Side-chain replacements in a nanobody against a Verrucomicrobiales toxin

The target was a toxin from Verrucomicrobiales, or possibly one domain of it: MTFRLSHAALEDLQSIDDYTVQTWDAEQADRYLAMIWATFERIAKHPTRWRIRADLHQDCRICFSGRHAILYRLQDGAIEIARVLHDAMDFPVHASDLFQGHE

The starting binder was this nanobody: DVQLQESGGGLVQAGGSLRLSCAASGSIDGFYVMGWWRQAPGKEREFVARITLRGVTHLADSVKGRFTISIDSAENTLALQMNRLKPEDTAVYYCFANNSDAYWGQGTQVTVSS

This is the structural model for those sequences.
Amino acid sequence: MTFRLSHAALEDLQSIDDYTVQTWDAEQADRYLAMIWATFERIAKHPTRWRIRADLHQDCRICFSGRHAILYRLQDGAIEIARVLHDAMDFPVHASDLFQGHE
Amino acid sequence: DVQLQESGGGLVQAGGSLRLSCAASGSIDGFYVMGWWRQAPGKEREFVARITLRGVTHLADSVKGRFTISIDSAENTLALQMNRLKPEDTAVYYCFANNSDAYWGQGTQVTVSS
């Protein structure tokens, strides 16, 4: 199965990269983002393996990679990566617009 | 499998400019970051510059203000514009592209004479 990143997930990845480069360096950022990307590929290979978080959204699933949670859904025969949030975040607060396209 | 090919290296006098290019055999949209590392003889490989999918760039302190990194998605190429070159910029320059794996070009020689 293929995957795509929502606009919000792309912004989340950029924020993670910015923070990691600033805090450590570009090499550490590359390694950390590579690990997150590998998790996207595992999700696409096993789309229903990870836990449903119906409290966030009926179609929402969650998979962890490093210090981040990957929120995704199955949509139209593909994976949508909706958000990549730090594991210390309050997921209901930060995921309120998780699958909203036409509010 | 992705193949990366550098071009544009060569010999230039100090103060001169060169533009390196890196062509990818597959779509560059499949990478979250692309960039350049370099290695001078007898030295460890060092980071030069990187650019993310969102177009945000990071450069090593030694090249800030002199080098510019850019990506042309339509041409499927990465570029490094190197201005005000110094002899200490002499190295083999390697293109890289990362997703879950790291992909490297074979390198292109840049030689800056005094």

Residues are numbered sequentially along each chain, without antibody-specific numbering. Every structure and binding effect described here was computed, and however plausible, none was measured.

The site lay on the target's helices, where acidic residues (Glu11, Asp17, Glu27, Asp30, Glu41) mingled with nonpolar ones such as Leu10, Leu33 and Trp37. The nanobody reached it with all three binding loops: CDR1 through Tyr32, CDR2 through Arg50, Thr52, Arg54, Val56 and His58, and CDR3 through Asn99 and Ser100. Its framework residues Trp37 and Phe47 rested against the target's Glu27 and Ala26, respectively.

Each candidate carried replacements in the nanobody and was compared with the working design, the best sequence up to that point, beginning with the starting binder.

The first candidate combined R50E, L53Y and V56L in CDR2, and predicted binding was far weaker. Arg50 had formed salt bridges with the target's Asp17 and Asp30, while Leu53 grazed target Leu10 and Val56 lay against target Gln14. No reliable complex emerged, but a negative glutamate facing two aspartates would be expected to turn attraction into repulsion.

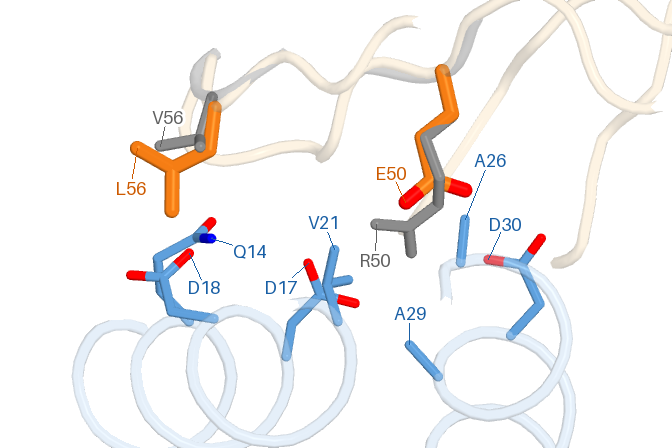
R50E and V56L laid onto the earlier pose near target Gln14, Asp17 and Asp30, with old side chains gray, new ones orange and target residues blue. Dashes in these pictures mark polar contacts in a single prediction; the text goes by what most predictions agree on, which may be fewer bonds.

L53W with S100Y was predicted to impair binding severely, leaving the nanobody's placement uncertain. Ser100 had sat against the target's Trp37 and Ala38 and hydrogen-bonded to its Glu41. Tyrosine keeps a hydroxyl but holds it much farther out, so it may not have fitted; the bulky tryptophan beside target Leu10 was another possible cause.

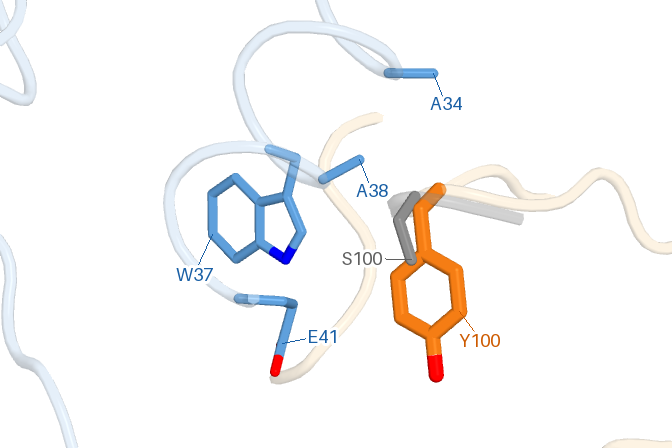
S100Y beside target Trp37, Ala38 and Glu41.

Pairing F96N with N99L in CDR3 made predicted binding much weaker. Phe96 had only brushed the target's Asp30, and Asn99 had leaned on its Trp37. Leucine might seem a natural partner for that ring, yet no dependable pose was found, and the old contacts did not reveal why.

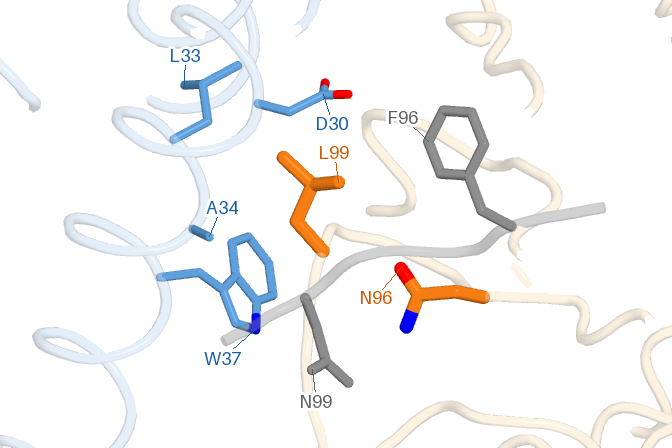
N99L and F96N near target Asp30, Leu33 and Trp37.

With R50Y and F96W, predicted binding fell sharply. The nanobody adopted a different pose in which both new rings lay against the target's Trp37, and the salt bridges from position 50 to target Asp17 and Asp30 were gone. Aromatic contact elsewhere apparently did not make up for the original arrangement.

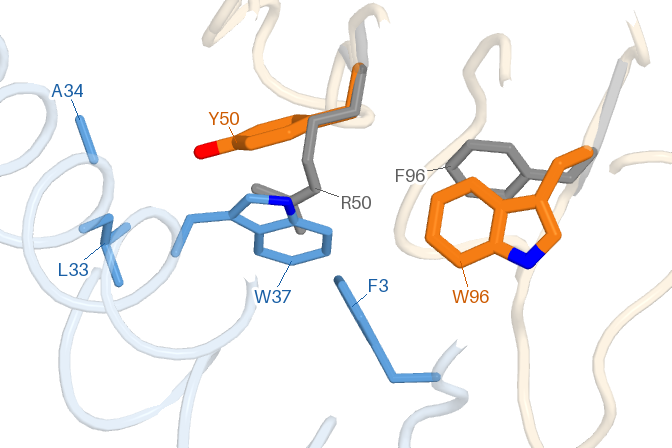
R50Y and F96W near target Leu33 and Trp37, with the earlier binder laid onto the candidate's pose.

Y32S, V33L and R54P together were predicted to impair binding greatly. Tyr32 had covered the target's Leu33 and Trp37 and hydrogen-bonded to the backbone of its Asp30 and Ala34, a reach serine lacks. Proline could not keep Arg54's salt bridge to target Glu11, whereas Val33 had little contact to lose. The resulting complex was too uncertain to interpret.

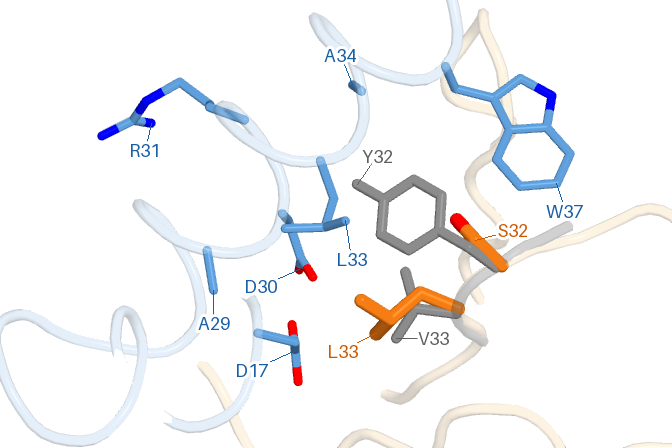
Y32S and V33L laid onto the earlier pose near target Asp30, Leu33 and Trp37.

A candidate carrying Y32E and F96E also had far weaker predicted binding. Both replacements exchanged a ring for a negative charge near the target's Asp30. Repulsion and lost cover over target Leu33 and Trp37 could explain why it found no clear place to bind.

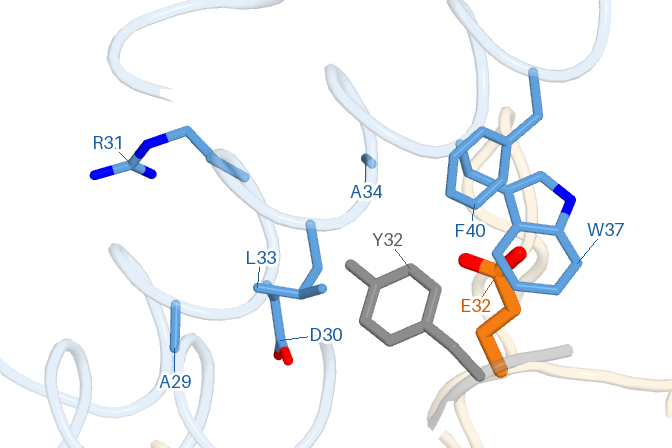
Y32E laid onto the earlier pose near target Asp30, Leu33 and Trp37.

V33H plus S100V was predicted to impair binding heavily, and no trustworthy pose resulted. Valine has no hydroxyl to continue Ser100's hydrogen bond to the target's Glu41. Histidine, meanwhile, added bulk where Val33 had just skimmed target Asp30, so either could have been responsible.

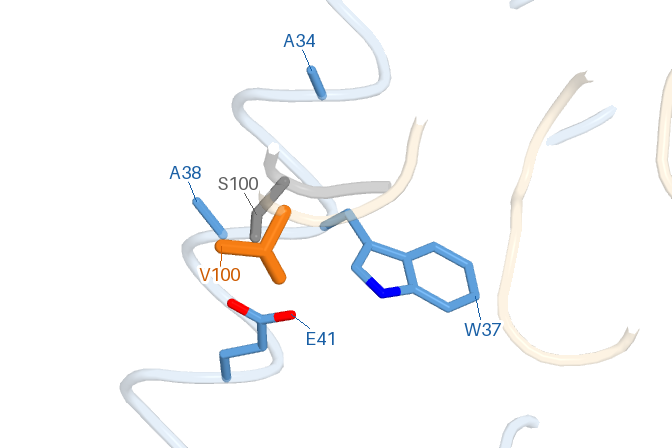
S100V laid onto the earlier pose beside target Trp37, Ala38 and Glu41.

Predicted binding was much weaker after R54V and N99V. Arg54 had paired with the target's Glu11 and lain along its Gln14, while Asn99 met target Trp37. The short, uncharged valines may have served neither spot, although the placement was too doubtful to tell.

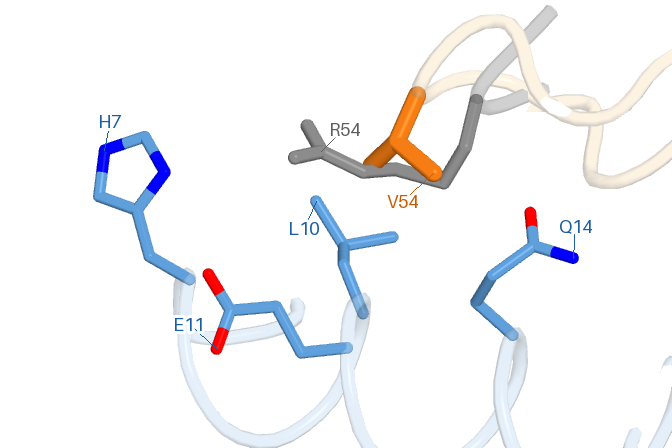
R54V near target Leu10, Glu11 and Gln14.

The CDR3 replacements F96Q, N98D and N99D brought a large drop in predicted binding. Phe96 and Asn98 had been at the fringe of the target's Asp30, and Asn99 against its Trp37. No convincing complex formed, plausibly because the aspartates added negative charge facing an already acidic surface.

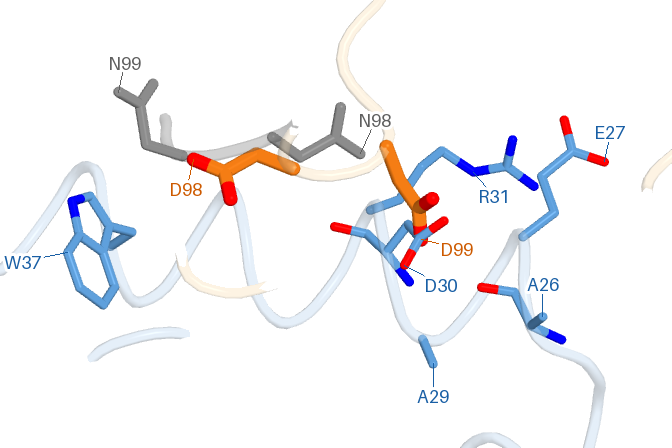
N98D and N99D laid onto the earlier pose near target Glu27, Asp30 and Trp37.

Y32F with V33T in CDR1 was predicted to improve binding. Without the hydroxyl, position 32 gave up its hydrogen bonds to the target's backbone. The ring still met target Leu33 and Trp37, but now also reached Leu10, Leu13, Gln14 and Asp17. A wholly nonpolar ring probably settled more easily among these leucines. Thr33, like the valine before it, only grazed target Asp30, so the contacts pointed to Phe32, though the two were not tested apart. This candidate became the working design.

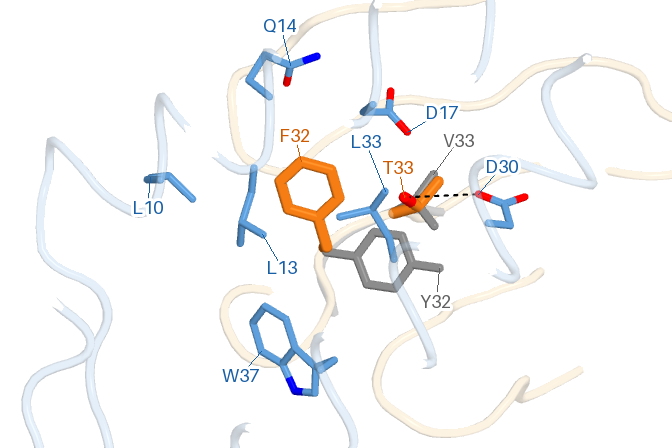
Y32F and V33T among target Leu10, Leu13, Asp30, Leu33 and Trp37.

Adding F31Y and R50F made predicted binding far weaker, with no well-defined pose. Phe31 had made only glancing contact with the target's Trp37. The likelier cause was the loss of Arg50, since phenylalanine offers no charge to target Asp17 and Asp30.

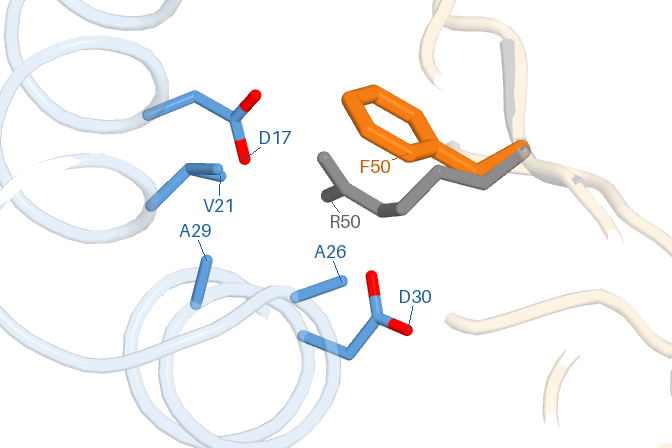
R50F laid onto the earlier pose near target Asp17, Ala26 and Asp30.

For H58N, F96Y and N98V together, predicted binding was stronger. Where Phe96 had scarcely reached the target's Asp30, Tyr96 pressed against it and formed a hydrogen bond, a good use for a hydroxyl next to an acidic residue. Asn98 had hydrogen-bonded to the backbone of that aspartate in the working design, and Val98 traded this for close packing. Asn58 kept histidine's contact with target Val21. The gain could not be assigned to one replacement, and all three were carried into the new working design.

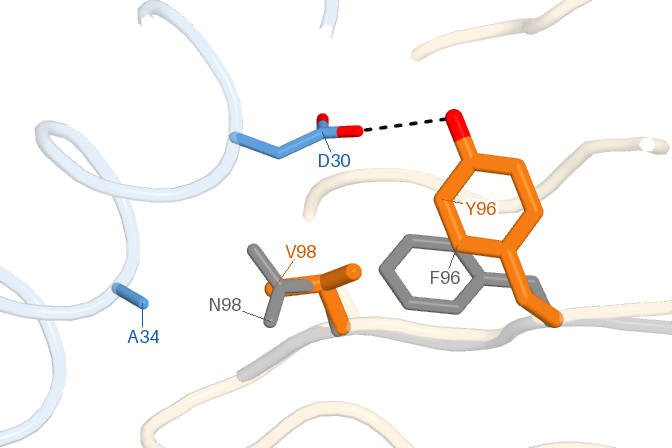
N98V and F96Y near target Asp30 and Ala34.

F32V, R50I and S100G were predicted to impair binding drastically, and the nanobody could not be placed with any certainty. This candidate removed the ring among the target's leucines, the charge facing its Asp17 and Asp30, and the hydroxyl bonded to its Glu41. Any of these losses might have contributed.

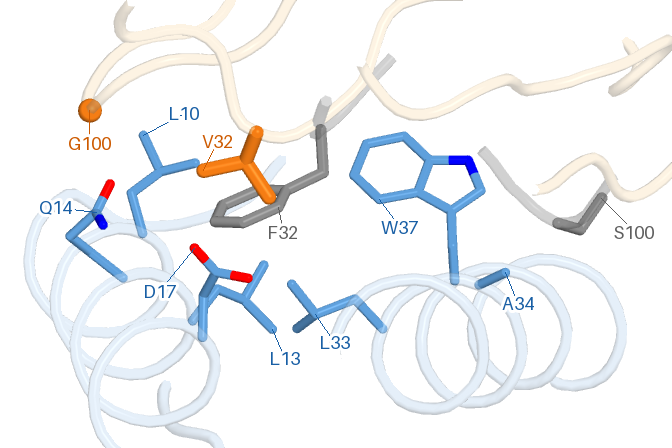
F32V and S100G near target Leu10, Leu13, Leu33 and Trp37.

Combining F32N with N99W left predicted binding much weaker. Of Phe32's partners on the target, the small, polar asparagine retained only Trp37, and the nanobody's Leu53 lost touch with target Leu10. Trp99 met target Trp37 just as Asn99 had, gaining no new partner for its extra bulk.

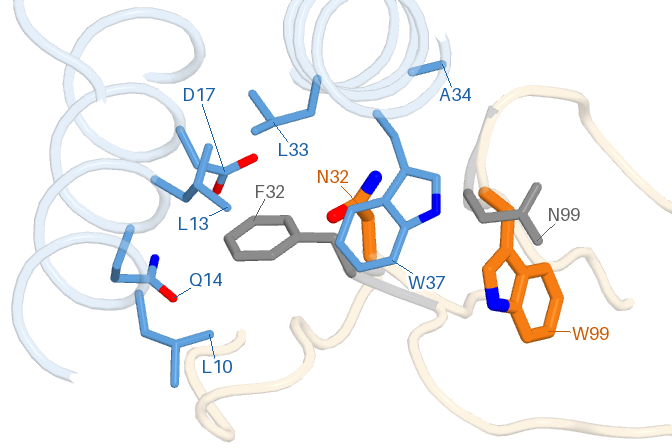
F32N and N99W near target Leu10, Leu13, Leu33 and Trp37.

Predicted binding dropped steeply with G30M, F32L and Y96F. Leu32 held on to the target's Leu33 and Trp37 but not Leu10, Leu13, Gln14 or Asp17, suggesting that being nonpolar was not enough without the ring's reach. Phe96 lost the hydrogen bond to target Asp30, and Met30, like the glycine, hardly met target Trp37.

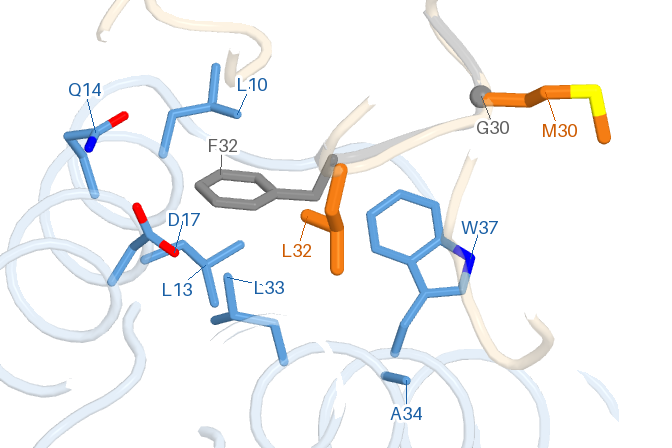
F32L and G30M near target Leu10, Leu13, Leu33 and Trp37.

The set N58D, Y96F and S100A was predicted to impair binding strongly and gave no credible pose. It removed the hydroxyls that had bonded to the target's Asp30 and Glu41, and put a negative charge beside its Val21. Such modest changes in shape suggested that polar chemistry was the problem.

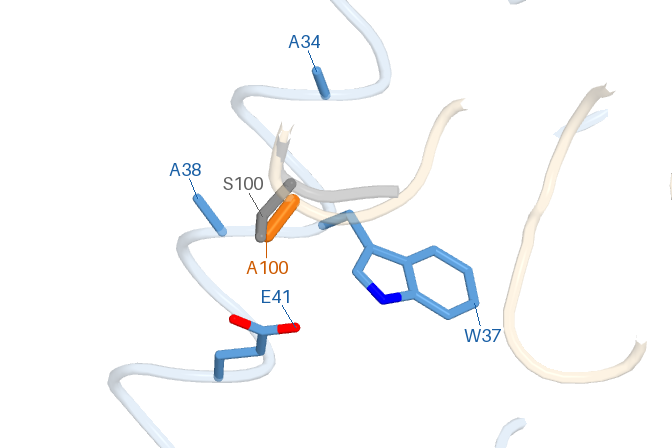
S100A beside target Trp37, Ala38 and Glu41.

With F32E and Y96R, predicted binding was far weaker. Arg96 did form a salt bridge with the target's Asp30, and the nanobody's Leu53 picked up contact with target Trp37. Glu32, however, kept only target Leu33 and Trp37 from the ring's former partners. A new charge pair apparently could not offset placing a carboxylate in a largely nonpolar patch.

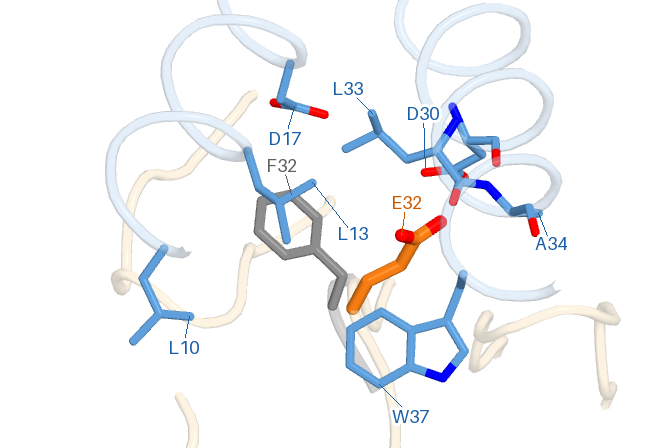
F32E near target Leu10, Leu13, Asp17, Leu33 and Trp37.

F32L paired with V98G was predicted to impair binding substantially. Leucine again reached only the target's Leu33 and Trp37, and glycine gave up Val98's contact with target Asp30. In CDR2, Thr52 lost its packing against target Gln14, and Leu53 and Arg54 theirs against target Leu10, hinting that the replaced side chains had helped seat that loop.

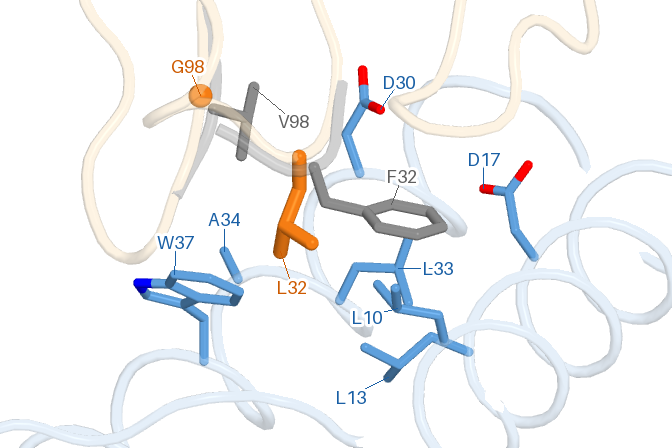
F32L and V98G near target Leu10, Asp30, Leu33 and Trp37.

After N58G and Y96L, predicted binding was much weaker. Neither new residue kept steady contact with the target, leaving its Val21 and Asp30 without these partners. The pose shifted, and Phe32 parted from target Gln14 and Arg50 from target Ala26. The replaced side chains may therefore have helped position their neighbors.

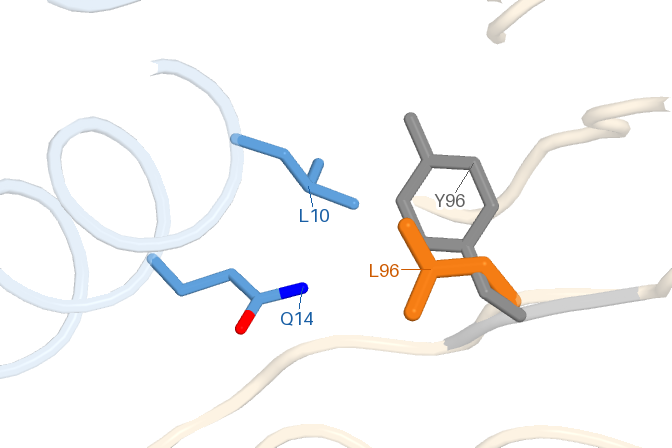
Y96L with target Leu10 and Gln14, with the earlier binder laid onto the candidate's pose.

The best design overall carried Y32F, V33T, H58N, F96Y and N98V. Its modelled interface was well defined, and its predicted binding was far stronger than that of the starting nanobody: DVQLQESGGGLVQAGGSLRLSCAASGSIDGFFTMGWWRQAPGKEREFVARITLRGVTNLADSVKGRFTISIDSAENTLALQMNRLKPEDTAVYYCYAVNSDAYWGQGTQVTVSS

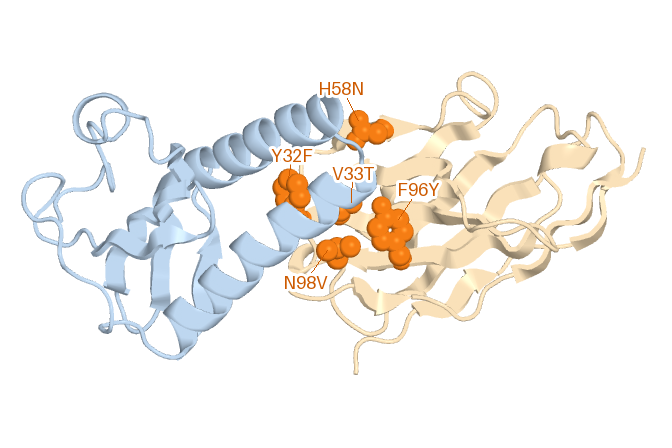
The whole final complex, with the target pale blue, the binder pale orange and side chains that differ from the start as orange spheres.

Since replacements always came in groups, the preference at any one position remained an inference. The predictions favored a nonpolar aromatic ring at nanobody position 32, spanning the target's Leu10, Leu13, Leu33 and Trp37, and a positive arginine at 50, bridging its Asp17 and Asp30. Around target Asp30 they also favored a hydrogen-bonding tyrosine at 96 with a compact valine at 98. A small hydroxyl-bearing serine at 100 suited target Glu41, and asparagine at 99 suited target Trp37. Supporting contacts came from the nanobody's Thr52, Leu53, Arg54 and Val56 around target Leu10 and Gln14, from Asn58 at target Val21, and from the framework at target Ala26 and Glu27.

The predictions argued against adding negative charge opposite this acidic site, shrinking the ring at 32, replacing Arg50, removing the hydroxyl at 96 or 100, and adding bulk at 99 or 100. Overall, they favored a ring that filled the target's nonpolar patch, flanked by positive charge and hydrogen-bond donors for its acidic residues.